# Reading a minibinder interface on a Chlamydia anti-sigma factor antagonist

A serine stands at the start of a helix in the target, a Chlamydia anti-sigma factor antagonist, with its hydroxyl and backbone open to hydrogen bonding. Beside it lies a hydrophobic patch bordered by arginine and lysine. Every complex described here is a predicted structure, and each effect on binding is judged from that model's interface rather than measured.

Target sequence: MEWIAREYKNIFIVSLKGDMDAVTVPALEEFLTKSIAKGRVNVLLNMEKVFYMSSAGLRTLLSLAKLTQNHNGKLCICCLRDEVADIIRIAGLDKVITIRKAEQESFSDF

Starting minibinder, 67 residues: MSLEERFRAARRELKRRVRERAGRFSPENFEYLLNFIDAIFNSAEREGTEQALQDAIDAFLIQASLL

Predicted complex (target, then binder):
């Protein structure tokens, strides 16, 4: 798993590439946890290049949503591919994580 | 106990906990949590590993704490 991070206004945008599974998520979670601790509490994950997500990936998204909330921030995701959307939408993660089609649509959620 | 039996037992136990604490949740959140358990366990059982079982349990615990 790889990612590219950038800032836009008060939003920390992280574009993910690769699978989200038990092998790949620990490094991502550590990176985002440190970034949130340093004040980047408004996180947008762009998942356009994520083609697979396991239960470890889903658990990680929930952990990060809780972490941003605890720091008075917010986690949003955008650009979900159909291959990943089933677990996210069937599990109803949109109840606790804002999900948008594109980055621009997400900016007003922060 | 087989891994398959452990998945079934964990699913049953988590649903039992939600039902015992039904008054803690709005009716909407109560039904949502029961459905969430099924959704995450259906996915984790297809993975079929000890790690997937633990991740499903942890996902439920985190989700319940957010509601």
């Amino acid at each position: 798993m790889e990612w590219i991070a950038r800032e836009y206004k008060n939003i920390f945008i992280v574009s993910l590439k690769g699978d989200m599974d038990a092998v790949t998520v620990p490094a991502l979670e550590e990176f985002l946890t440190k970034s949130i601790a340093k004040g980047r509490v408004n996180v947008l994950l762009n998942m356009e290049k994520v083609f697979y997500m396991s239960s470890a990936g889903l658990r990680t998204l929930l952990s990060l949503a809780k972490l941003t909330q605890n720091h008075n921030g917010k986690l949003c995701i955008c650009c979900l591919r159909d291959e990943v959307a089933d677990i996210i939408r069937i599990a109803g993660l949109d109840k606790v994580i804002t999900i948008r089609k594109a980055e621009q649509e997400s900016f007003s959620d922060f | 106990m087989s891994l398959e039996e452990r998945f079934r037992a964990a699913r049953r136990e988590l649903k039992r906990r939600v039902r015992e604490r039904a008054g803690r949740f709005s009716p909407e959140n109560f039904e949502y949590l029961l459905n969430f358990i099924d959704a995450i366990f259906n996915s984790a059982e297809r993975e079929g590993t000890e790690q997937a079982l633990q991740d499903a349990i942890d996902a439920f615990l985190i989700q319940a704490s957010l509601l």

The binder meets the target with helices 2 and 3. All mutations are in the binder, and each mutant is built on and compared with the template, the best design so far.

## Helix 2 and the scaffold behind it

What does I40A do in the middle of helix 2? It makes a far poorer predicted binder. Binder I40 rests against target L58, whereas the alanine mutant cannot be placed reliably on the target. A methyl group is probably too small to fill this hydrophobic space.

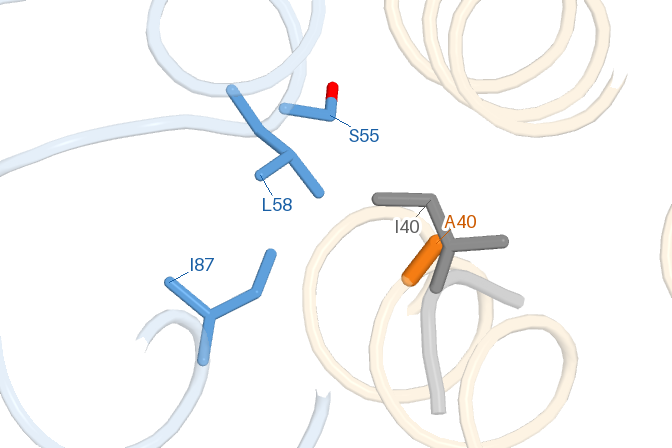
I40A near target S55, L58 and I87, with the old side chain gray, the new one orange and target residues blue. In every panel, a dashed line is a polar contact in that particular model; the description keeps to bonds found in a majority of the models.

How does E47I fare, farther along the helix? It is computed to be strongly unfavorable. Binder E47 lies against target S54 and hydrogen-bonds to the backbone and side chain of target S55. An isoleucine side chain can form neither bond, which may be why no dependable complex emerges.

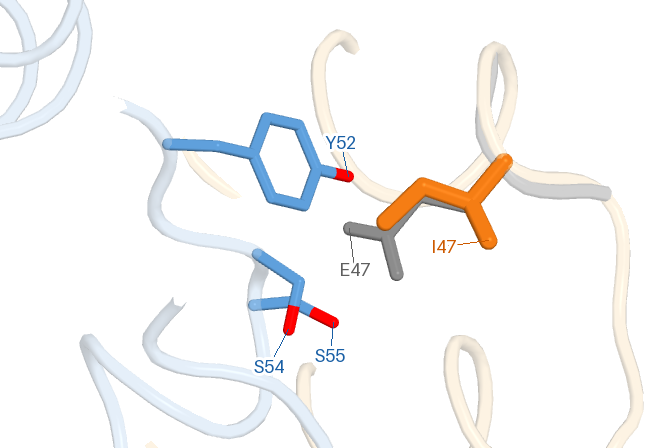
E47I, laid onto the template's pose, with target Y52, S54 and S55.

What about N35H, earlier in helix 2? This mutant is a better predicted binder and becomes the template. The asparagine has no consistent partner, while histidine hydrogen-bonds to the backbone of target I90. Its ring plausibly carries a polar group just far enough to reach.

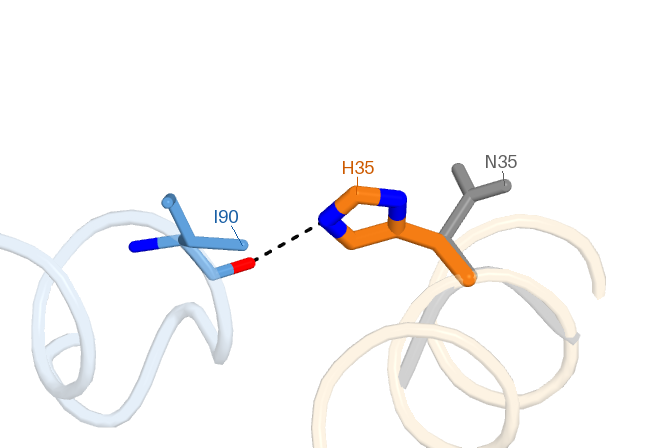
N35H beside target I90.

Does R17E, in helix 1, make a difference? The charge reversal is computed to be favorable and is carried forward. Neither residue steadily touches the target, so contacts do not explain the gain. A more negative binder might suit the site's basic border.

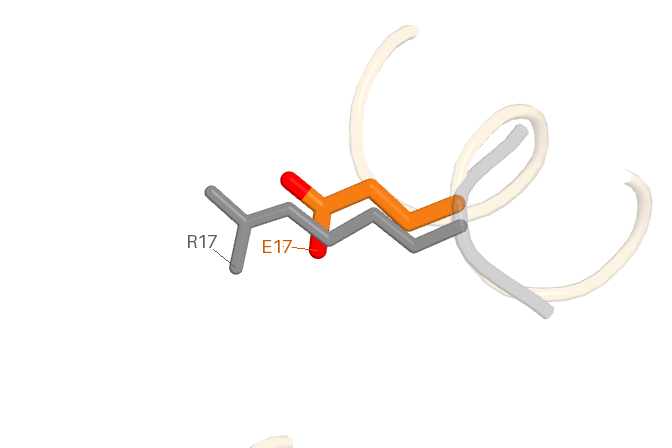
R17E, with no target residue close enough to draw.

What follows from S43I in helix 2? The result is a better predicted binder, and the new template. Serine only grazes target I87, but isoleucine settles against target S55 and L58. The added nonpolar surface seems to outweigh two losses at target A91: a backbone hydrogen bond from binder Y32 and packing by binder A39.

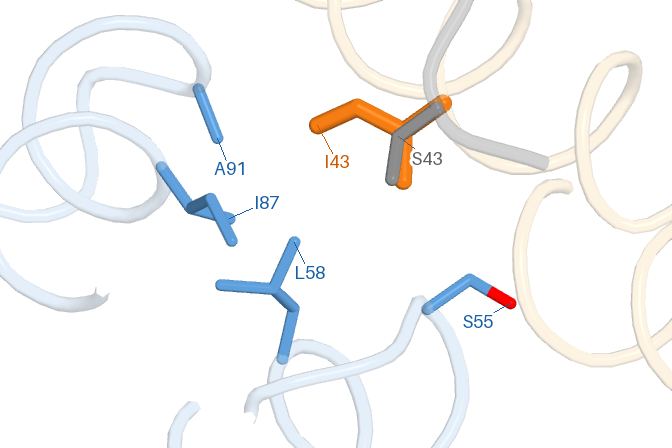
S43I among target S55, L58, I87 and A91.

## Around target S55 and R59

How does the site respond to E47W? The mutation is computed to be highly unfavorable. Glutamate's packing on target S54 and S55 and its hydrogen bonds to S55 give way to a model with no trustworthy binding arrangement. A bulky, uncharged ring appears ill suited to this polar spot.

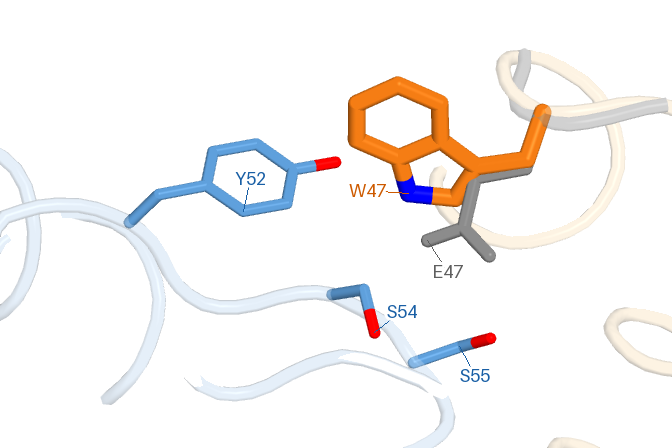
E47W, laid onto the template's pose, with target Y52, S54 and S55.

What happens when D55E lengthens an acid in helix 3? Predicted binding stays about the same, and the template stands. Both acids touch target A56 and form a salt bridge with target R59. Glutamate also reaches target S55, to no evident benefit.

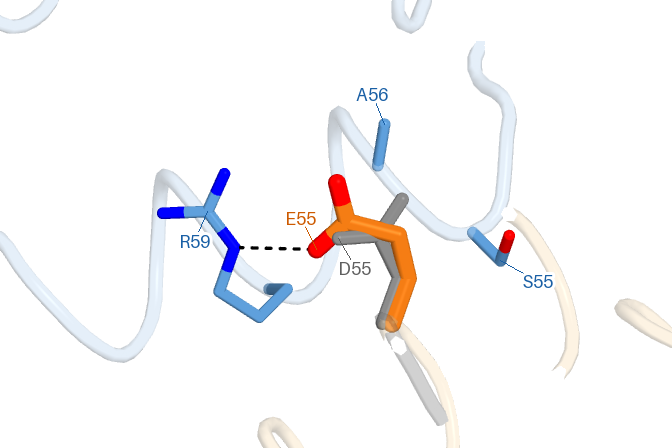
D55E with target S55, A56 and R59.

And if D55E comes with R21K and I43T? The combination is a poorer predicted binder. Binder E55 keeps the salt bridge, and position 21 in helix 1 has no steady target contact either way. Binder T43 still meets target S55 but loses L58, while binder A39 regains target A91. The smaller, more polar threonine is a reasonable suspect, though its effect is not isolated.

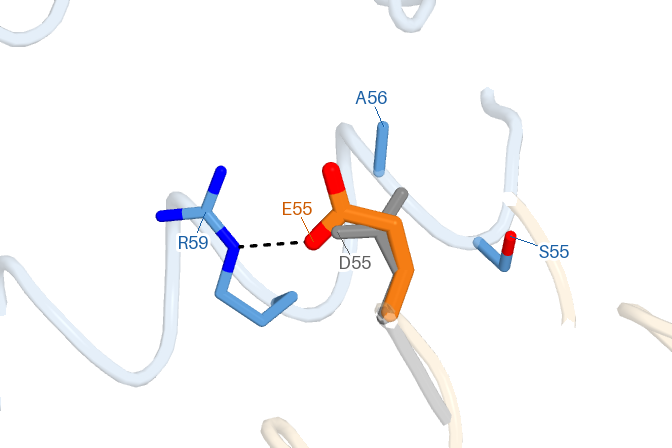
D55E in the combined mutant, with target S55, A56 and R59.

What does E47Q, an acid-to-amide swap, bring? It yields a much poorer predicted binder. Glutamine retains the hydrogen bonds to target S55 and the contact with S54, losing only packing against S55. So small a change in contacts hardly explains the drop. Charge may do so: target S55 begins a helix, where exposed backbone NH groups generally favor a carboxylate, and isoleucine, tryptophan and glutamine all lack one.

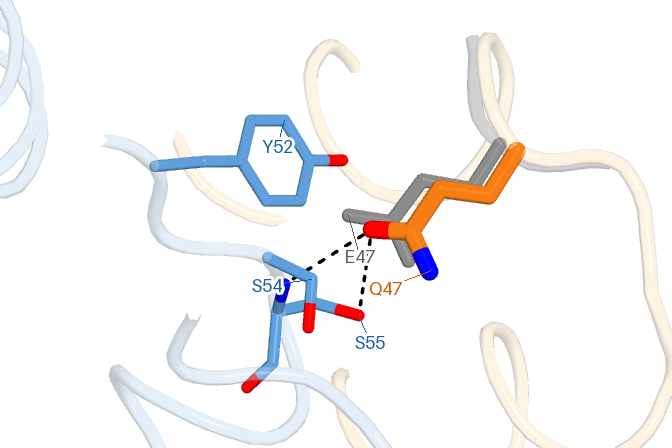
E47Q with target Y52, S54 and S55.

## The face around target L58 and L62

How do I40R, Q63M and S65W act together? They are computed to be very unfavorable. Binder R40 keeps target L58 and adds packing and hydrogen bonds at target S55. In helix 3, M63 holds target V96 but releases L62, and W65 trades a hydrogen bond to target K66 for packing on K66, Q69 and N70. Binder N29, A39 and I43 lose their contacts with target K95, I90 and S55, respectively. Burying arginine's charge could be costly, but no single mutation can be blamed.

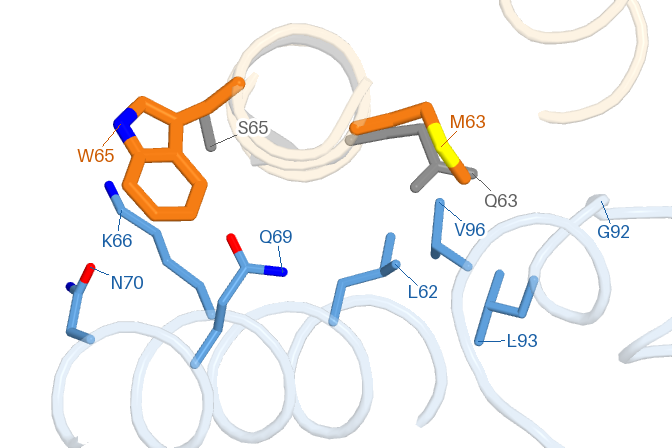
Q63M and S65W with nearby target residues, including L62, K66, Q69, N70 and V96.

What comes of combining I40A, D55E and A59Y? This mutant is a far poorer predicted binder. In the template, I40 touches target L58, while D55 and A59 engage target R59; the mutant has no reliable docking to compare. I40A alone could account for that, leaving the tyrosine's effect unknown.

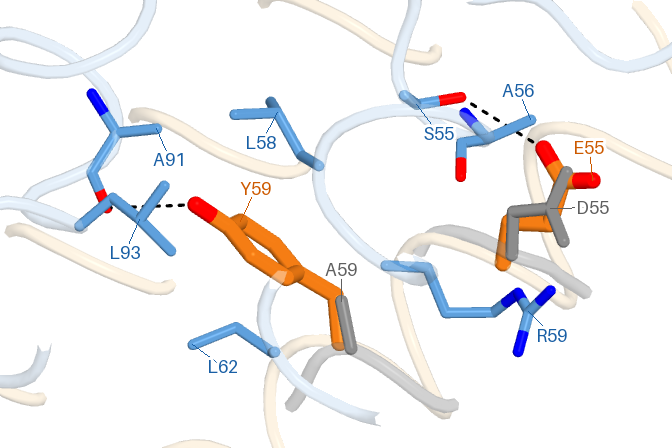
D55E and A59Y with nearby target residues, including A56, L58, R59 and L62.

Where does I43R lead? It is computed to be sharply unfavorable. Isoleucine sits against target S55 and L58, but with arginine the binder's placement becomes uncertain. A long, charged side chain probably fits badly beside the hydrophobic patch.

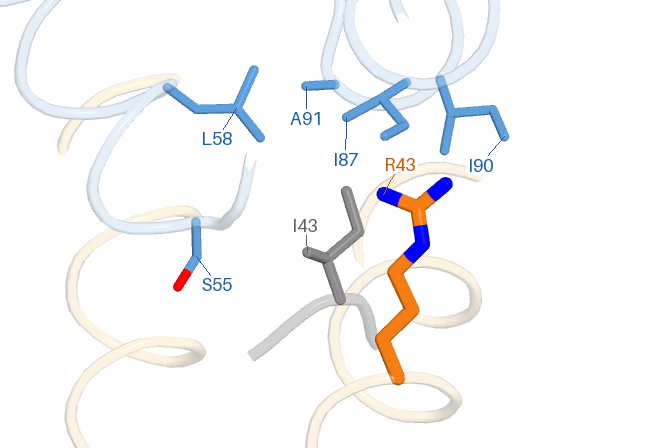
I43R among target S55, L58, I87, I90 and A91.

## The polar flank of helix 2

Does N42D matter? It is computed to be roughly neutral and is not kept. Neither side chain has a lasting target contact, although the salt bridge from binder E28 to target K95 disappears. Extra negative charge is evidently no general recipe.

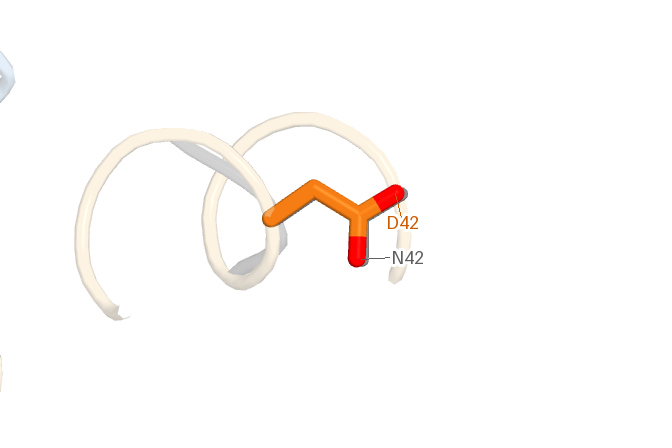
N42D, with no target residue near enough to show.

What of the same swap elsewhere, N29D? Predicted binding is essentially unchanged, so asparagine stays. Its hydrogen bond to target K95 becomes a salt bridge in the mutant. Water may compete well enough at this edge to cancel any advantage.

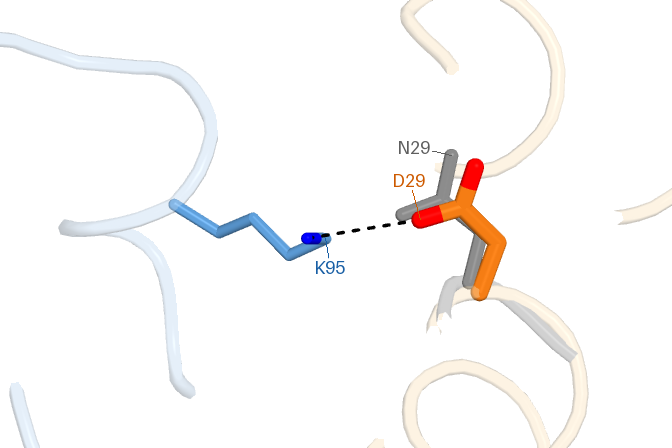
N29D beside target K95.

## Across helices 2 and 3

How does an aromatic ring do in I40F? The mutant is a comparable predicted binder, and the template keeps isoleucine. Phenylalanine preserves contact with target L58 and extends to S55 and R59. Binder D55 gains packing on target R59 as binder I62 loses it, and binder Q63 leaves target L62. The position seems to accept more hydrophobic bulk, with gains and losses balancing.

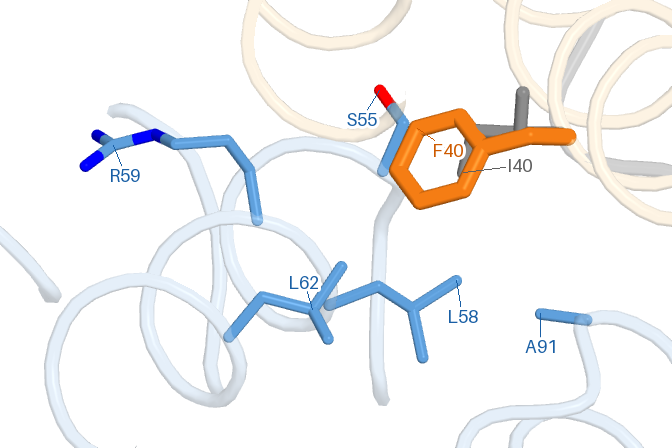
I40F with target S55, L58, R59, L62 and A91.

What is the joint effect of I43N, E47T and Q63W? It is computed to be severely unfavorable. Binder N43 exchanges packing on target S55 and L58 for S54, I87 and a hydrogen bond to the S55 backbone. Binder T47 merely brushes target Y52 and S54, without glutamate's hydrogen bonds. Binder W63 keeps target L62 and V96 and bonds to the backbone of target G92, which binder Y32 no longer does. Binder A39 and I40 pick up target A91 and S55, respectively. Losing E47 is a plausible cause, given the single mutants there, but the other mutations may contribute.

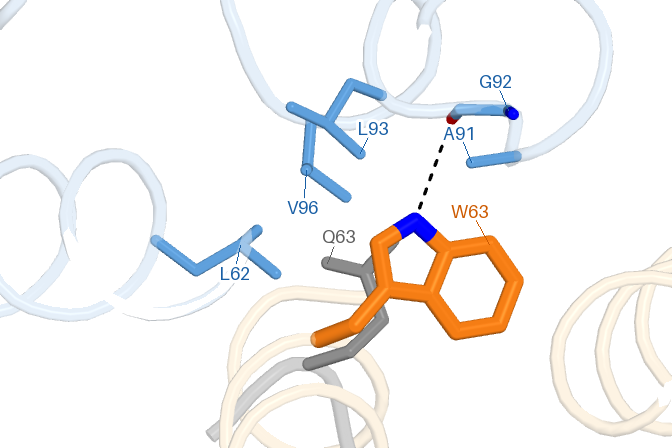
Q63W with target L62, A91, G92, L93 and V96.

How do A39V, F60S and Q63L fare together? They give a better predicted binder and are all kept. Binder V39 adds target A91 to the existing I90 contact, and L63 offers target L62 and V96 a nonpolar partner in place of an amide. Binder position 60 makes no steady contact before or after. Binder Y32 recovers its bond to the target A91 backbone, F36 reaches target L93, and I40 meets target S55. Meanwhile, binder N29, I43 and I62 lose target K95, L58 and K66, respectively. A closer hydrophobic fit is a likely explanation, although the credit belongs to the set.

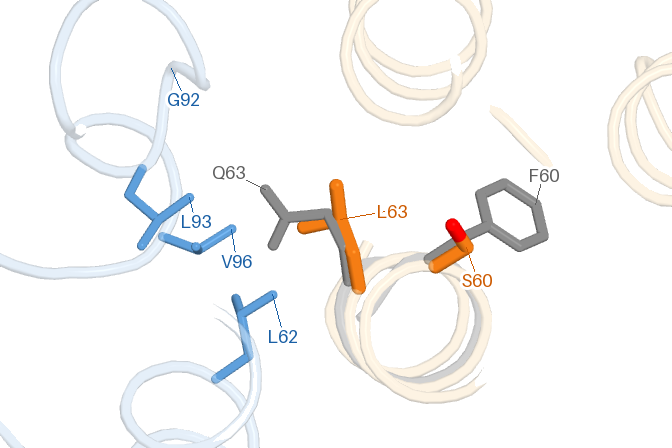
Q63L and F60S with target L62, G92, L93 and V96.

## The whole interface

The best design carries R17E, N35H, A39V, S43I, F60S and Q63L. It is a far better predicted binder than the start, with a confidently modelled interface.

Final sequence: MSLEERFRAARRELKREVRERAGRFSPENFEYLLHFIDVIFNIAEREGTEQALQDAIDASLILASLL

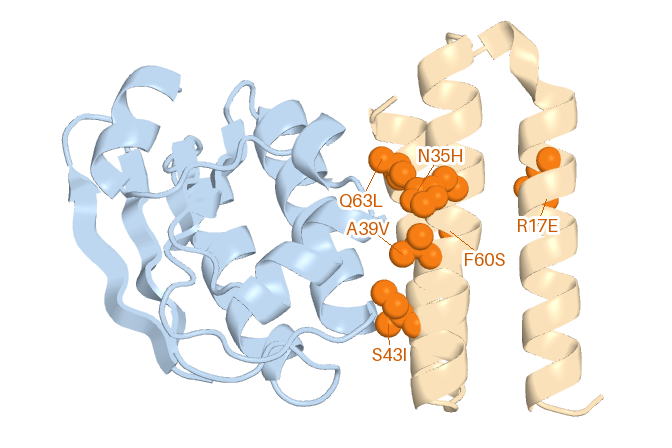
The final complex, with the target pale blue, the binder pale orange and side chains that differ from the start as orange spheres.

The predictions favor a glutamate at binder position 47, facing target S55, next to a hydrophobic core. In that core they favor isoleucine or phenylalanine at 40 and isoleucine at 43. Binder F36, V39 and L63 cover the rest of the patch, though V39 and L63 are supported only together with S60.

Around the core, the favored models have binder Y32 and H35 hydrogen-bonding to the target backbone from I90 to G92, and either acid at binder position 55 pairing with target R59. Glutamate is also preferred to arginine at binder position 17, away from the interface. The predictions argue against shrinking binder position 40 to alanine, placing arginine at 43, or replacing E47, even with glutamine.